Substitutions in a nanobody designed against a HigA family antitoxin

The target is a HigA family addiction module antitoxin from an unclassified Caudoviricetes virus, and the sequence used may be a single domain of it. The site combines a helical surface near the C terminus with neighboring loops, presenting aromatic, aliphatic and charged side chains. All structures and binding effects described here are computed, and would need testing in the laboratory.

Target sequence: MEIKHAGQLLKEKCEELKISGYSLAKDIGVSNSTITRLFNLETKMTCELALKLESCQKLKLKANTWMKYQVNYDIYCLREVQVKNTNKNN

Starting nanobody (VHH): QVQLVETGGGLVQAGGSLRLSCATSGFINANYLMGWYRQAPGKERELVASITYTGYSAYADSVKGRFTISRDNAKNTISLEMNSLKPDDTAVYYCNIRNVLNRDETNWGQGTQVTVSS

Modelled complex:
């Protein structure tokens, strides 16, 4: 399975569909900063936001899909905390 | 390219405390794992603590309960609070930021000396 933060997936979908972050935020009723921080990977996808994104007819992705990407990414990052990845010099 | 500068090292008596700080020049997000390493003379560099963008932290067994890693988004800094210091904690401490999707993209600070006297 592809390792991708849900915010990266959203950013790529918006670019493909030519939807600005500002237009998306307005469409689903969230602040511009909510979308910008998610695009910049400063925050994680939440179930509440995933449900709002599901209501966007243009994106055509279910909330469970957004959450599957986010959970897989988070688990991958937690595994990268393991000593095995930090045993190499530099 | 992220530049890292460690501060806060010094000489402290056993049982004392120090707080190390790492100033970062760049943007830190979910792609990066942040950490502190240390290297004592004649020993290999070892992981001390790490923290994810979500705040999940992990510690070497030798420092659990005594050290706390944290991040401060407003100051773009990563910190290591060190309590109940022991002479065995004497080392050069290095800040590290690594891309979790590309392990070749890793960045080190120059290090700060911590010396714990008995």
């Amino acid at each position: 399975m592809e390792i991708k933060h849900a915010g990266q997936l959203l950013k790529e979908k918006c670019e493909e569909l030519k939807i600005s972050g500002y237009s998306l935020a307005k469409d689903i009723g969230v602040s511009n900063s909510t979308i910008t921080r998610l695009f910049n990977l400063e925050t994680k996808m939440t179930c509440e936001l995933a449900l709002k994104l599901e209501s966007c007819q243009k994106l055509k992705l279910k909330a469970n899909t957004w959450m599957k990407y986010q959970v897989n990414y988070d688990i991958y990052c937690l595994r990268e905390v393991q000593v095995k990845n930090t045993n190499k010099n530099n | 390219q992220v530049q890292l500068v460690e501060t806060g090292g010094g000489l402290v008596q056993a049982g004392g405390s120090l707080r190390l700080s790492c100033a970062t020049s760049g943007f830190i997000n979910a792609n990066y794992l942040m950490g502190w390493y240390r290297q004592a003379p004649g020993k290999e560099r070892e992981l001390v603590a790490s923290i994810t963008y979500t705040g999940y932290s992990a510690y070497a067994d030798s420092v659990k309960g005594r050290f706390t890693i944290s991040r401060d988004n407003a100051k773009n800094t990563i910190s290591l609070e060190m309590n109940s210091l022991k002479p065995d904690d004497t080392a050069v401490y290095y800040c590290n930021i690594r891309n979790v999707l590309n392990r070749d993209e890793t960045n080190w600070g120059q290090g700060t000396q911590v010396t714990v006297s008995s």

Residues are numbered sequentially along each chain, without an antibody numbering scheme. In the starting model, CDR1 meets target Asn40, Leu41, Glu42 and Tyr73. CDR2 reaches target His5, Glu42, Leu78 and Val81, while CDR3 covers target Tyr73, Tyr76 and Glu80. Each step alters the current lead, initially this starting nanobody, and is compared with it.

Step 1 is F27L + R98M. Phe27 in CDR1 rests against target Asn40 and Glu42, while Arg98 in CDR3 forms a salt bridge with target Glu80 and a hydrogen bond to its backbone. The variant underperforms in silico and is set aside. Its placement on the target is too uncertain to assign new contacts. Losing the aromatic ring, the charge pair or both could be responsible.

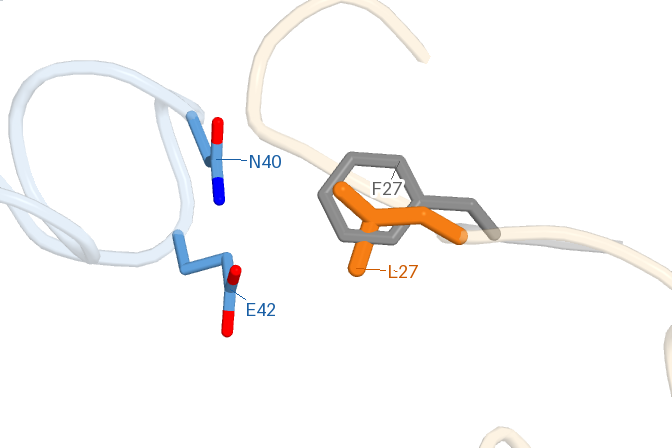
F27L near target Asn40 and Glu42, with the old side chain in gray, the new one in orange and target residues in blue. Throughout, dashed lines are the polar contacts of just the one model drawn; only those that persist from model to model count as bonds in the text.

Step 2 makes L33I + R103H. Leu33 in CDR1 touches target Val81, and Arg103 in CDR3 is salt-bridged to target Glu80. This pair outperforms the starting design in silico and becomes the current lead. Ile33 contacts both Glu80 and Val81 of the target, His103 hydrogen-bonds to target Tyr76, and binder Ser50 gains a hydrogen bond to the target's Val81 backbone. A closer fit along the helix may offset the lost salt bridge, although neither substitution can be credited alone.

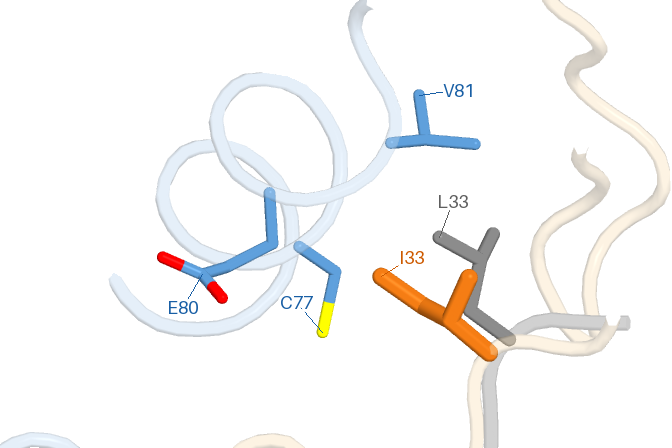
L33I beside target Cys77, Glu80 and Val81.

Step 3 combines T52L + Y56E in CDR2. Thr52 lies against target Val81, while Tyr56 covers target Leu78 and Val81 and hydrogen-bonds to target Gln82. In silico the result outperforms the current lead, and both substitutions are carried forward. Leu52 spans target Cys77, Leu78 and Val81, whereas Glu56 retains only the contact with target Leu78. Leucine plausibly suits this nonpolar patch and covers some of what tyrosine vacates, but the contributions are not separated.

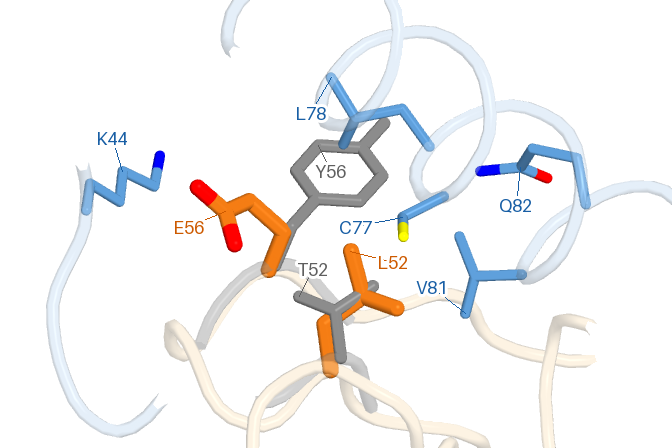
T52L + Y56E with target Lys44, Cys77, Leu78, Val81 and Gln82.

Step 4 introduces N29F + A58G. Asn29 in CDR1 hydrogen-bonds to the backbone of target Asn40 and touches target Leu41, and Ala58 in CDR2 sits against target Gln82. Computed performance is about level, so the current lead stays. Phe29 finds no stable partner, and Gly58 only grazes the target. Binder Phe27 loses its contacts and Ala30 its backbone hydrogen bond to target Leu41. New packing by binder Ala30, Asn31 and Val100, on target Glu42, Leu41 and Tyr73 respectively, may compensate.

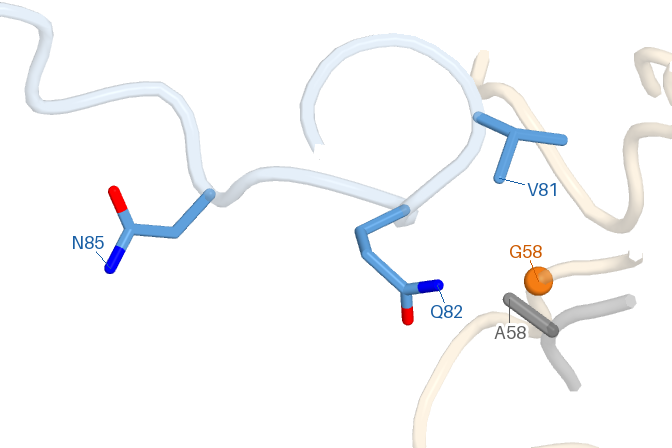
A58G near target Val81, Gln82 and Asn85.

Step 5 applies S57T + Y59Q to CDR2 residues that have no persistent contact with the target. The variant roughly matches the current lead in silico and is not retained. Thr57 brushes target Gln82 and Gln59 stays clear, which suggests that both positions are too peripheral for these substitutions to matter much.

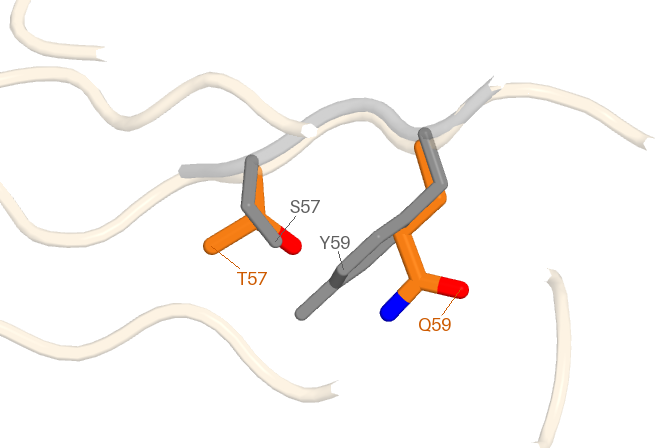
S57T + Y59Q, with no target residue near enough to be drawn.

Step 6 is N29I alone, replacing the asparagine that binds the backbone of target Asn40 and touches target Leu41. It underperforms in silico by a wide margin and is dropped. Ile29 has no lasting contact, the nanobody shifts, and binder Phe27 and Ala30 lose the same interactions as in step 4. Since that variant shares these losses yet holds level, they cannot be the full explanation. Isoleucine branches close to the backbone and may suit this loop particularly poorly.

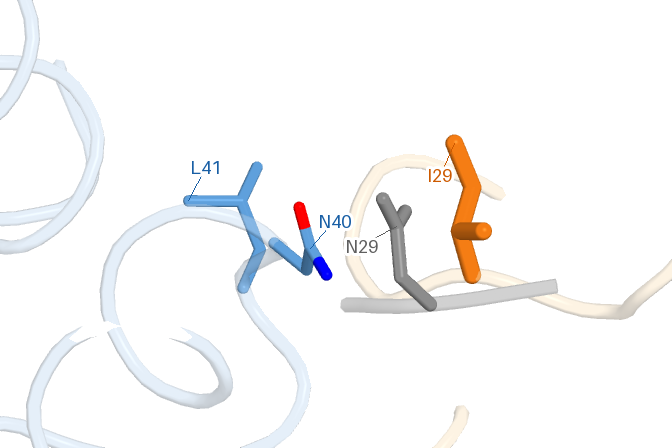
N29I beside target Asn40 and Leu41.

Step 7, L52H, replaces the leucine that spans target Cys77, Leu78 and Val81. The model shows little difference in performance, and Leu52 is kept. His52 contacts only Cys77 of that patch, while binder Val100 gains packing on target Glu80. Leucine's full coverage therefore appears dispensable, perhaps because a side chain of comparable bulk can stand in for it.

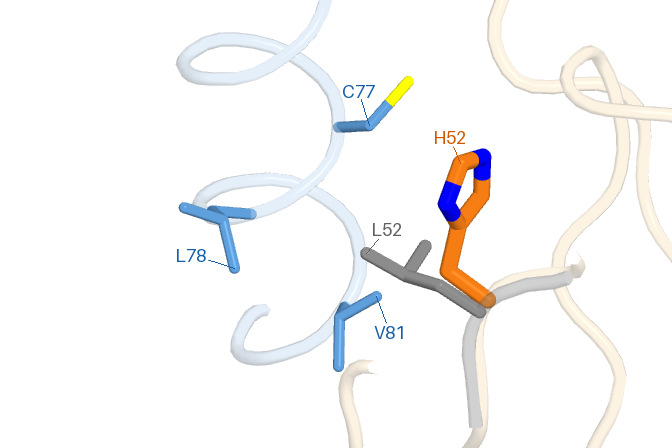
L52H with target Cys77, Leu78 and Val81.

Step 8 pairs Y53V + E56K in CDR2, where Tyr53 leans on target Glu42 and Glu56 on target Leu78. The pair underperforms the current lead in silico and is discarded. Val53 no longer holds a contact, although Lys56 still touches target Leu78. Packing is also lost between binder Ala30 and target Leu41, and between binder Thr54 and target Lys44. Valine may be too short, or the added positive charge may be unwelcome near target Lys44.

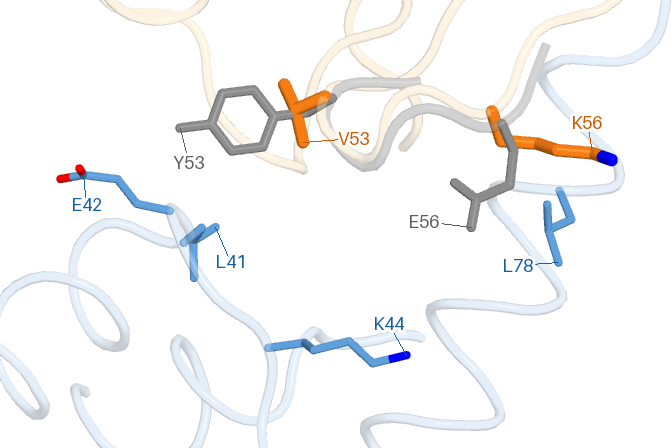
Y53V + E56K near target Leu41, Glu42, Lys44 and Leu78.

Step 9 makes I33H, at the CDR1 position nestled against target Glu80 and Val81. A large drop follows in silico, and isoleucine stays. His33 keeps both contacts and adds a hydrogen bond to the backbone of target Cys77. Binder Ala30 moves its packing from target Leu41 to Tyr73 and Tyr53 bonds to target His5, but Phe27 disengages. The polar ring probably fits less well than an aliphatic side chain and displaces CDR1, at a cost the new hydrogen bonds do not repay.

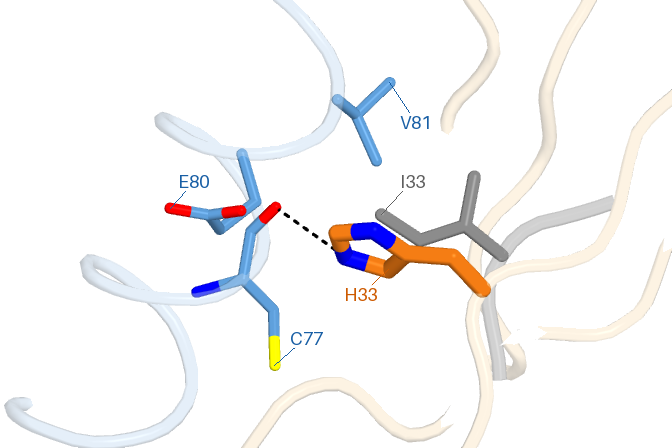
I33H against target Cys77, Glu80 and Val81.

Step 10 is N29T + E56Y. Asn29 engages target Asn40 and Leu41, and Glu56 touches target Leu78. The combination underperforms in silico, leaving the current lead unchanged. Tyr56 recovers its earlier contacts with target Val81 and Gln82, but Thr29 keeps only target Leu41, and binder Phe27 and Thr54 lose their packing. Threonine branches like isoleucine and may likewise disturb CDR1, though a cost from the tyrosine cannot be excluded.

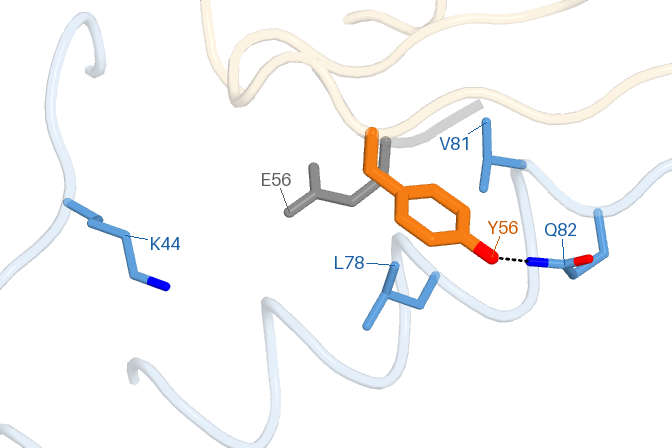
E56Y with target Lys44, Leu78, Val81 and Gln82.

Step 11 takes R98M by itself, replacing the arginine that holds target Glu80 by both side chain and backbone. In silico it underperforms, and arginine is retained. Met98 settles against target Lys84, while binder Ser50 bonds to target Asn85 and binder Ala30 and Tyr53 reach target His5. Methionine offers length without charge or hydrogen-bond donors, so the lost grip on target Glu80 is the likely cause.

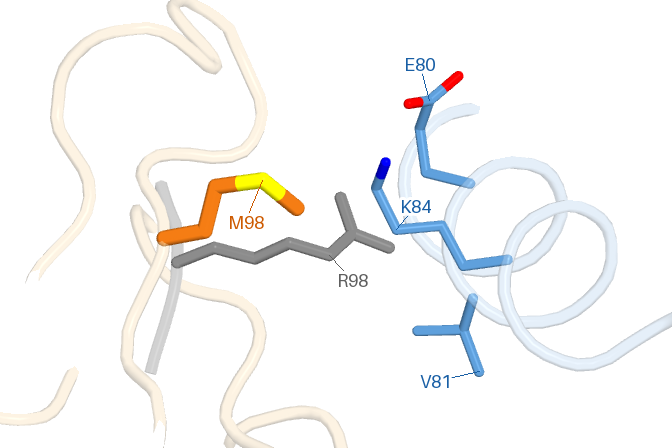
R98M near target Glu80, Val81 and Lys84.

Step 12 combines E56V + R98G, altering the residues that contact target Leu78 and Glu80, respectively. The variant underperforms the current lead in silico and is not adopted. Val56 preserves the contact with target Leu78 and binder Ile33 picks up target Lys84, but Gly98 has no steady partner. The missing arginine could account for the result, as in step 11, leaving the effect of valine unresolved.

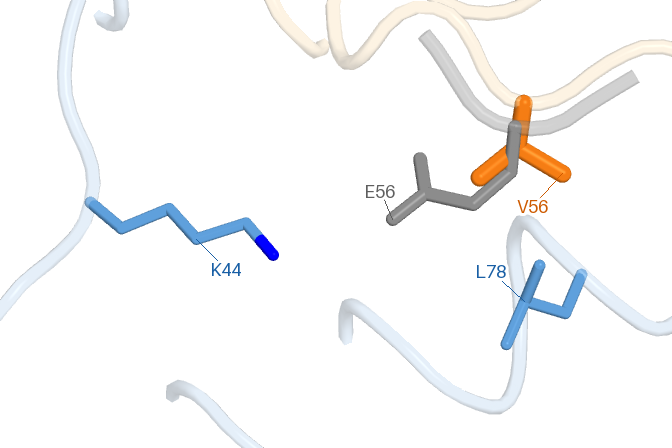
E56V beside target Lys44 and Leu78.

Step 13, S50A, removes the hydroxyl from a CDR2 serine that in this comparison only skims target Val81. Performance in silico is essentially unchanged, and serine remains. Ala50 makes similarly faint contact, but the nanobody repositions. Binder Phe27 and Asn29 release target Asn40, and Phe27 also leaves target Glu42, while Ala30 gains target His5 and Tyr73 and Tyr53 bonds to target His5. These exchanges appear to balance.

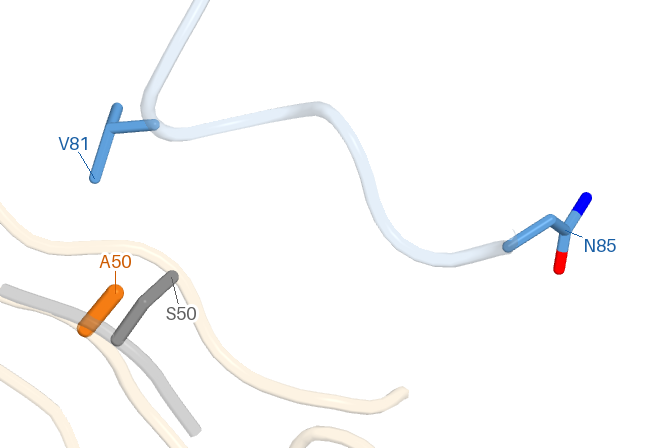
S50A near target Val81 and Asn85.

Step 14 introduces S50I + E56M, where Ser50 lies at the edge of target Val81 and Glu56 touches target Leu78. This design underperforms markedly in silico and is set aside. Ile50 packs against target Val81 and Met56 against target Leu78. Binder Ala30 and Tyr53 gain contacts, including with target His5, but Asn31 loses its hydrogen bond to target Tyr73 and Thr54 leaves target Lys44. Position 50 may have room only for a small residue, although methionine could share the responsibility.

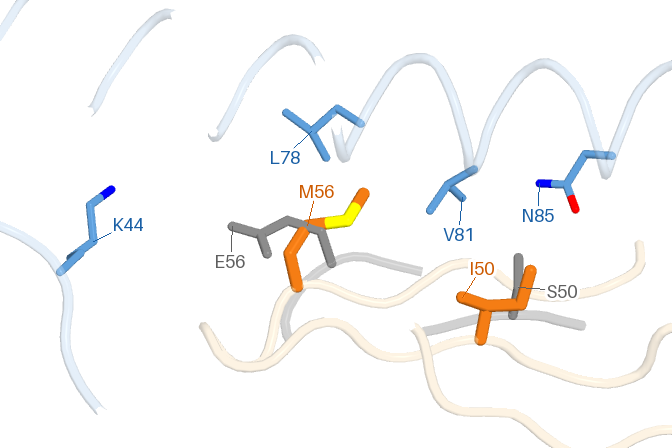
S50I + E56M with target Lys44, Leu78, Val81 and Asn85.

Step 15, R98E, reverses the charge of the residue paired with target Glu80. The current lead outperforms it in silico and is kept. Glu98 forms a salt bridge with target Lys84 instead, and binder Ile33, Ser50 and Ala58 gain contacts with target Lys84 or Asn85. As with methionine and glycine, the bonds to target Glu80 are absent, suggesting that a different charge pair cannot replace them.

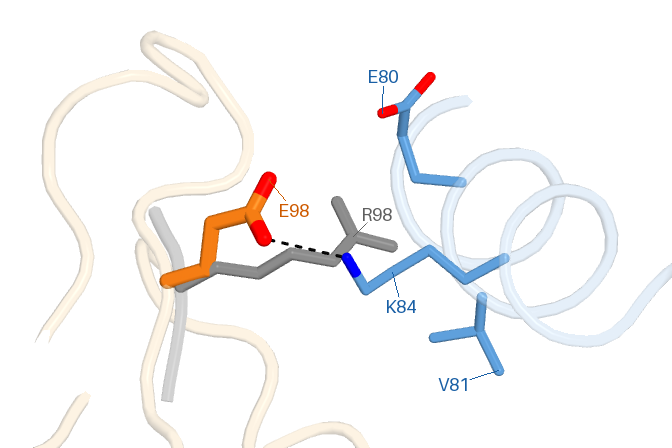
R98E near target Glu80, Val81 and Lys84.

Step 16 is N31S, shortening a CDR1 residue that hydrogen-bonds to target Tyr73. The variant outperforms in silico and takes over as the current lead. Ser31 makes only glancing contact with target Leu41 and Tyr73, while binder Val100 gains packing on that tyrosine. The smaller side chain may let CDR3 close on the ring, with nonpolar contact outweighing the lost hydrogen bond.

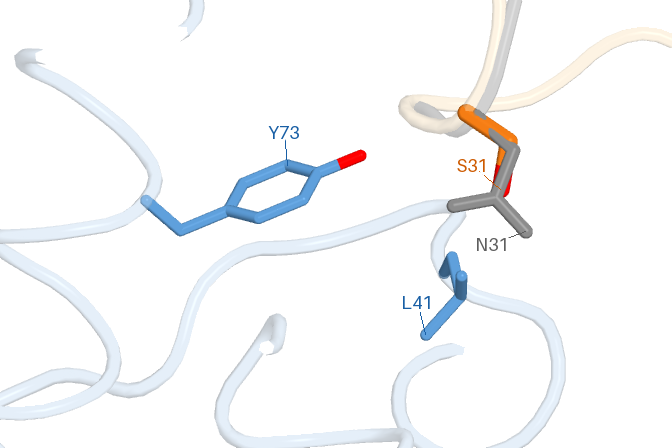
N31S beside target Leu41 and Tyr73.

Step 17 makes L52T + D104G. Leu52 covers target Cys77, Leu78 and Val81, and Asp104 in CDR3 lightly touches target Asn87. The pair underperforms heavily in silico and is discarded. Thr52 keeps target Cys77 and Val81 but not Leu78, and Gly104 has no stable contact. The nanobody shifts, with binder Ile33 gaining target Cys77 as Val100 loses it, and Leu101 leaving target Ile3 and Tyr76. Reduced bulk at position 52, a CDR3 loosened by glycine, or both may be responsible.

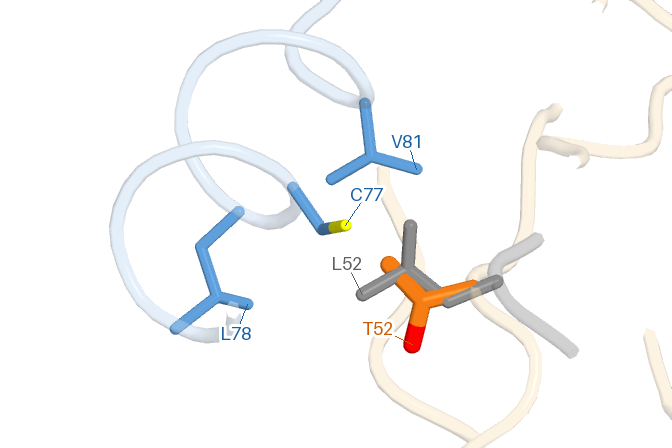
L52T with target Cys77, Leu78 and Val81.

The best design overall is the step 16 variant, carrying N31S + L33I + T52L + Y56E + R103H. It far outperforms the starting nanobody in silico, and its interface is predicted with confidence. In this model binder His103 hydrogen-bonds to target Glu80, and framework residues Tyr37, Arg45, Leu47 and Trp108 engage the target's tail at Lys84, Asn85 and Asn87.

Final nanobody: QVQLVETGGGLVQAGGSLRLSCATSGFINASYIMGWYRQAPGKERELVASILYTGESAYADSVKGRFTISRDNAKNTISLEMNSLKPDDTAVYYCNIRNVLNHDETNWGQGTQVTVSS

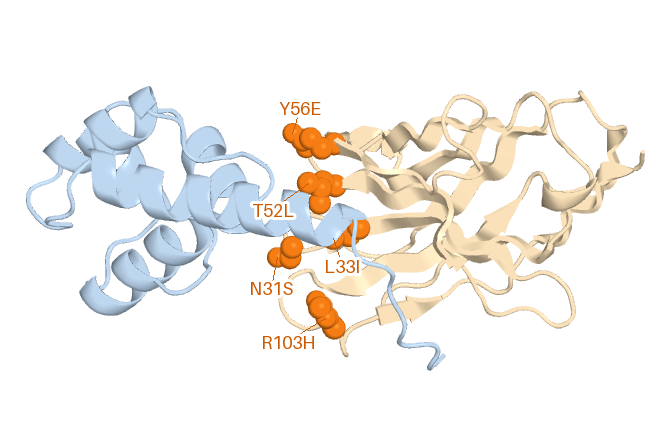
The final complex, with the target in pale blue, the binder in pale orange and side chains that differ from the start as orange spheres.

The predictions favor a binder that covers the target's helix with nonpolar side chains and holds target Glu80 with arginine at position 98. Aliphatic Ile33 suits target Val81, and Leu52 suits the patch of target Cys77, Leu78 and Val81, though histidine is tolerated at 52. Binder Val100 and Leu101, never varied here, cover target Tyr73 and Tyr76, and a small serine at 31 is preferred beside them. At the target's Asn40 to Glu42 loop, the favored design keeps Phe27, Asn29, Ala30 and Tyr53. Position 50 accepts serine or alanine, positions 57 and 59 appear permissive, and the case for Glu56 rests only on paired substitutions.

The clearest predicted liabilities are histidine at 33, isoleucine at 29 and replacement of Arg98. Bulk at 50, valine at 53, threonine at 52 and glycine at 104 are also suspect, though each appears only with another substitution. An added hydrogen bond or salt bridge does not by itself improve predicted binding, particularly when it displaces contacts elsewhere.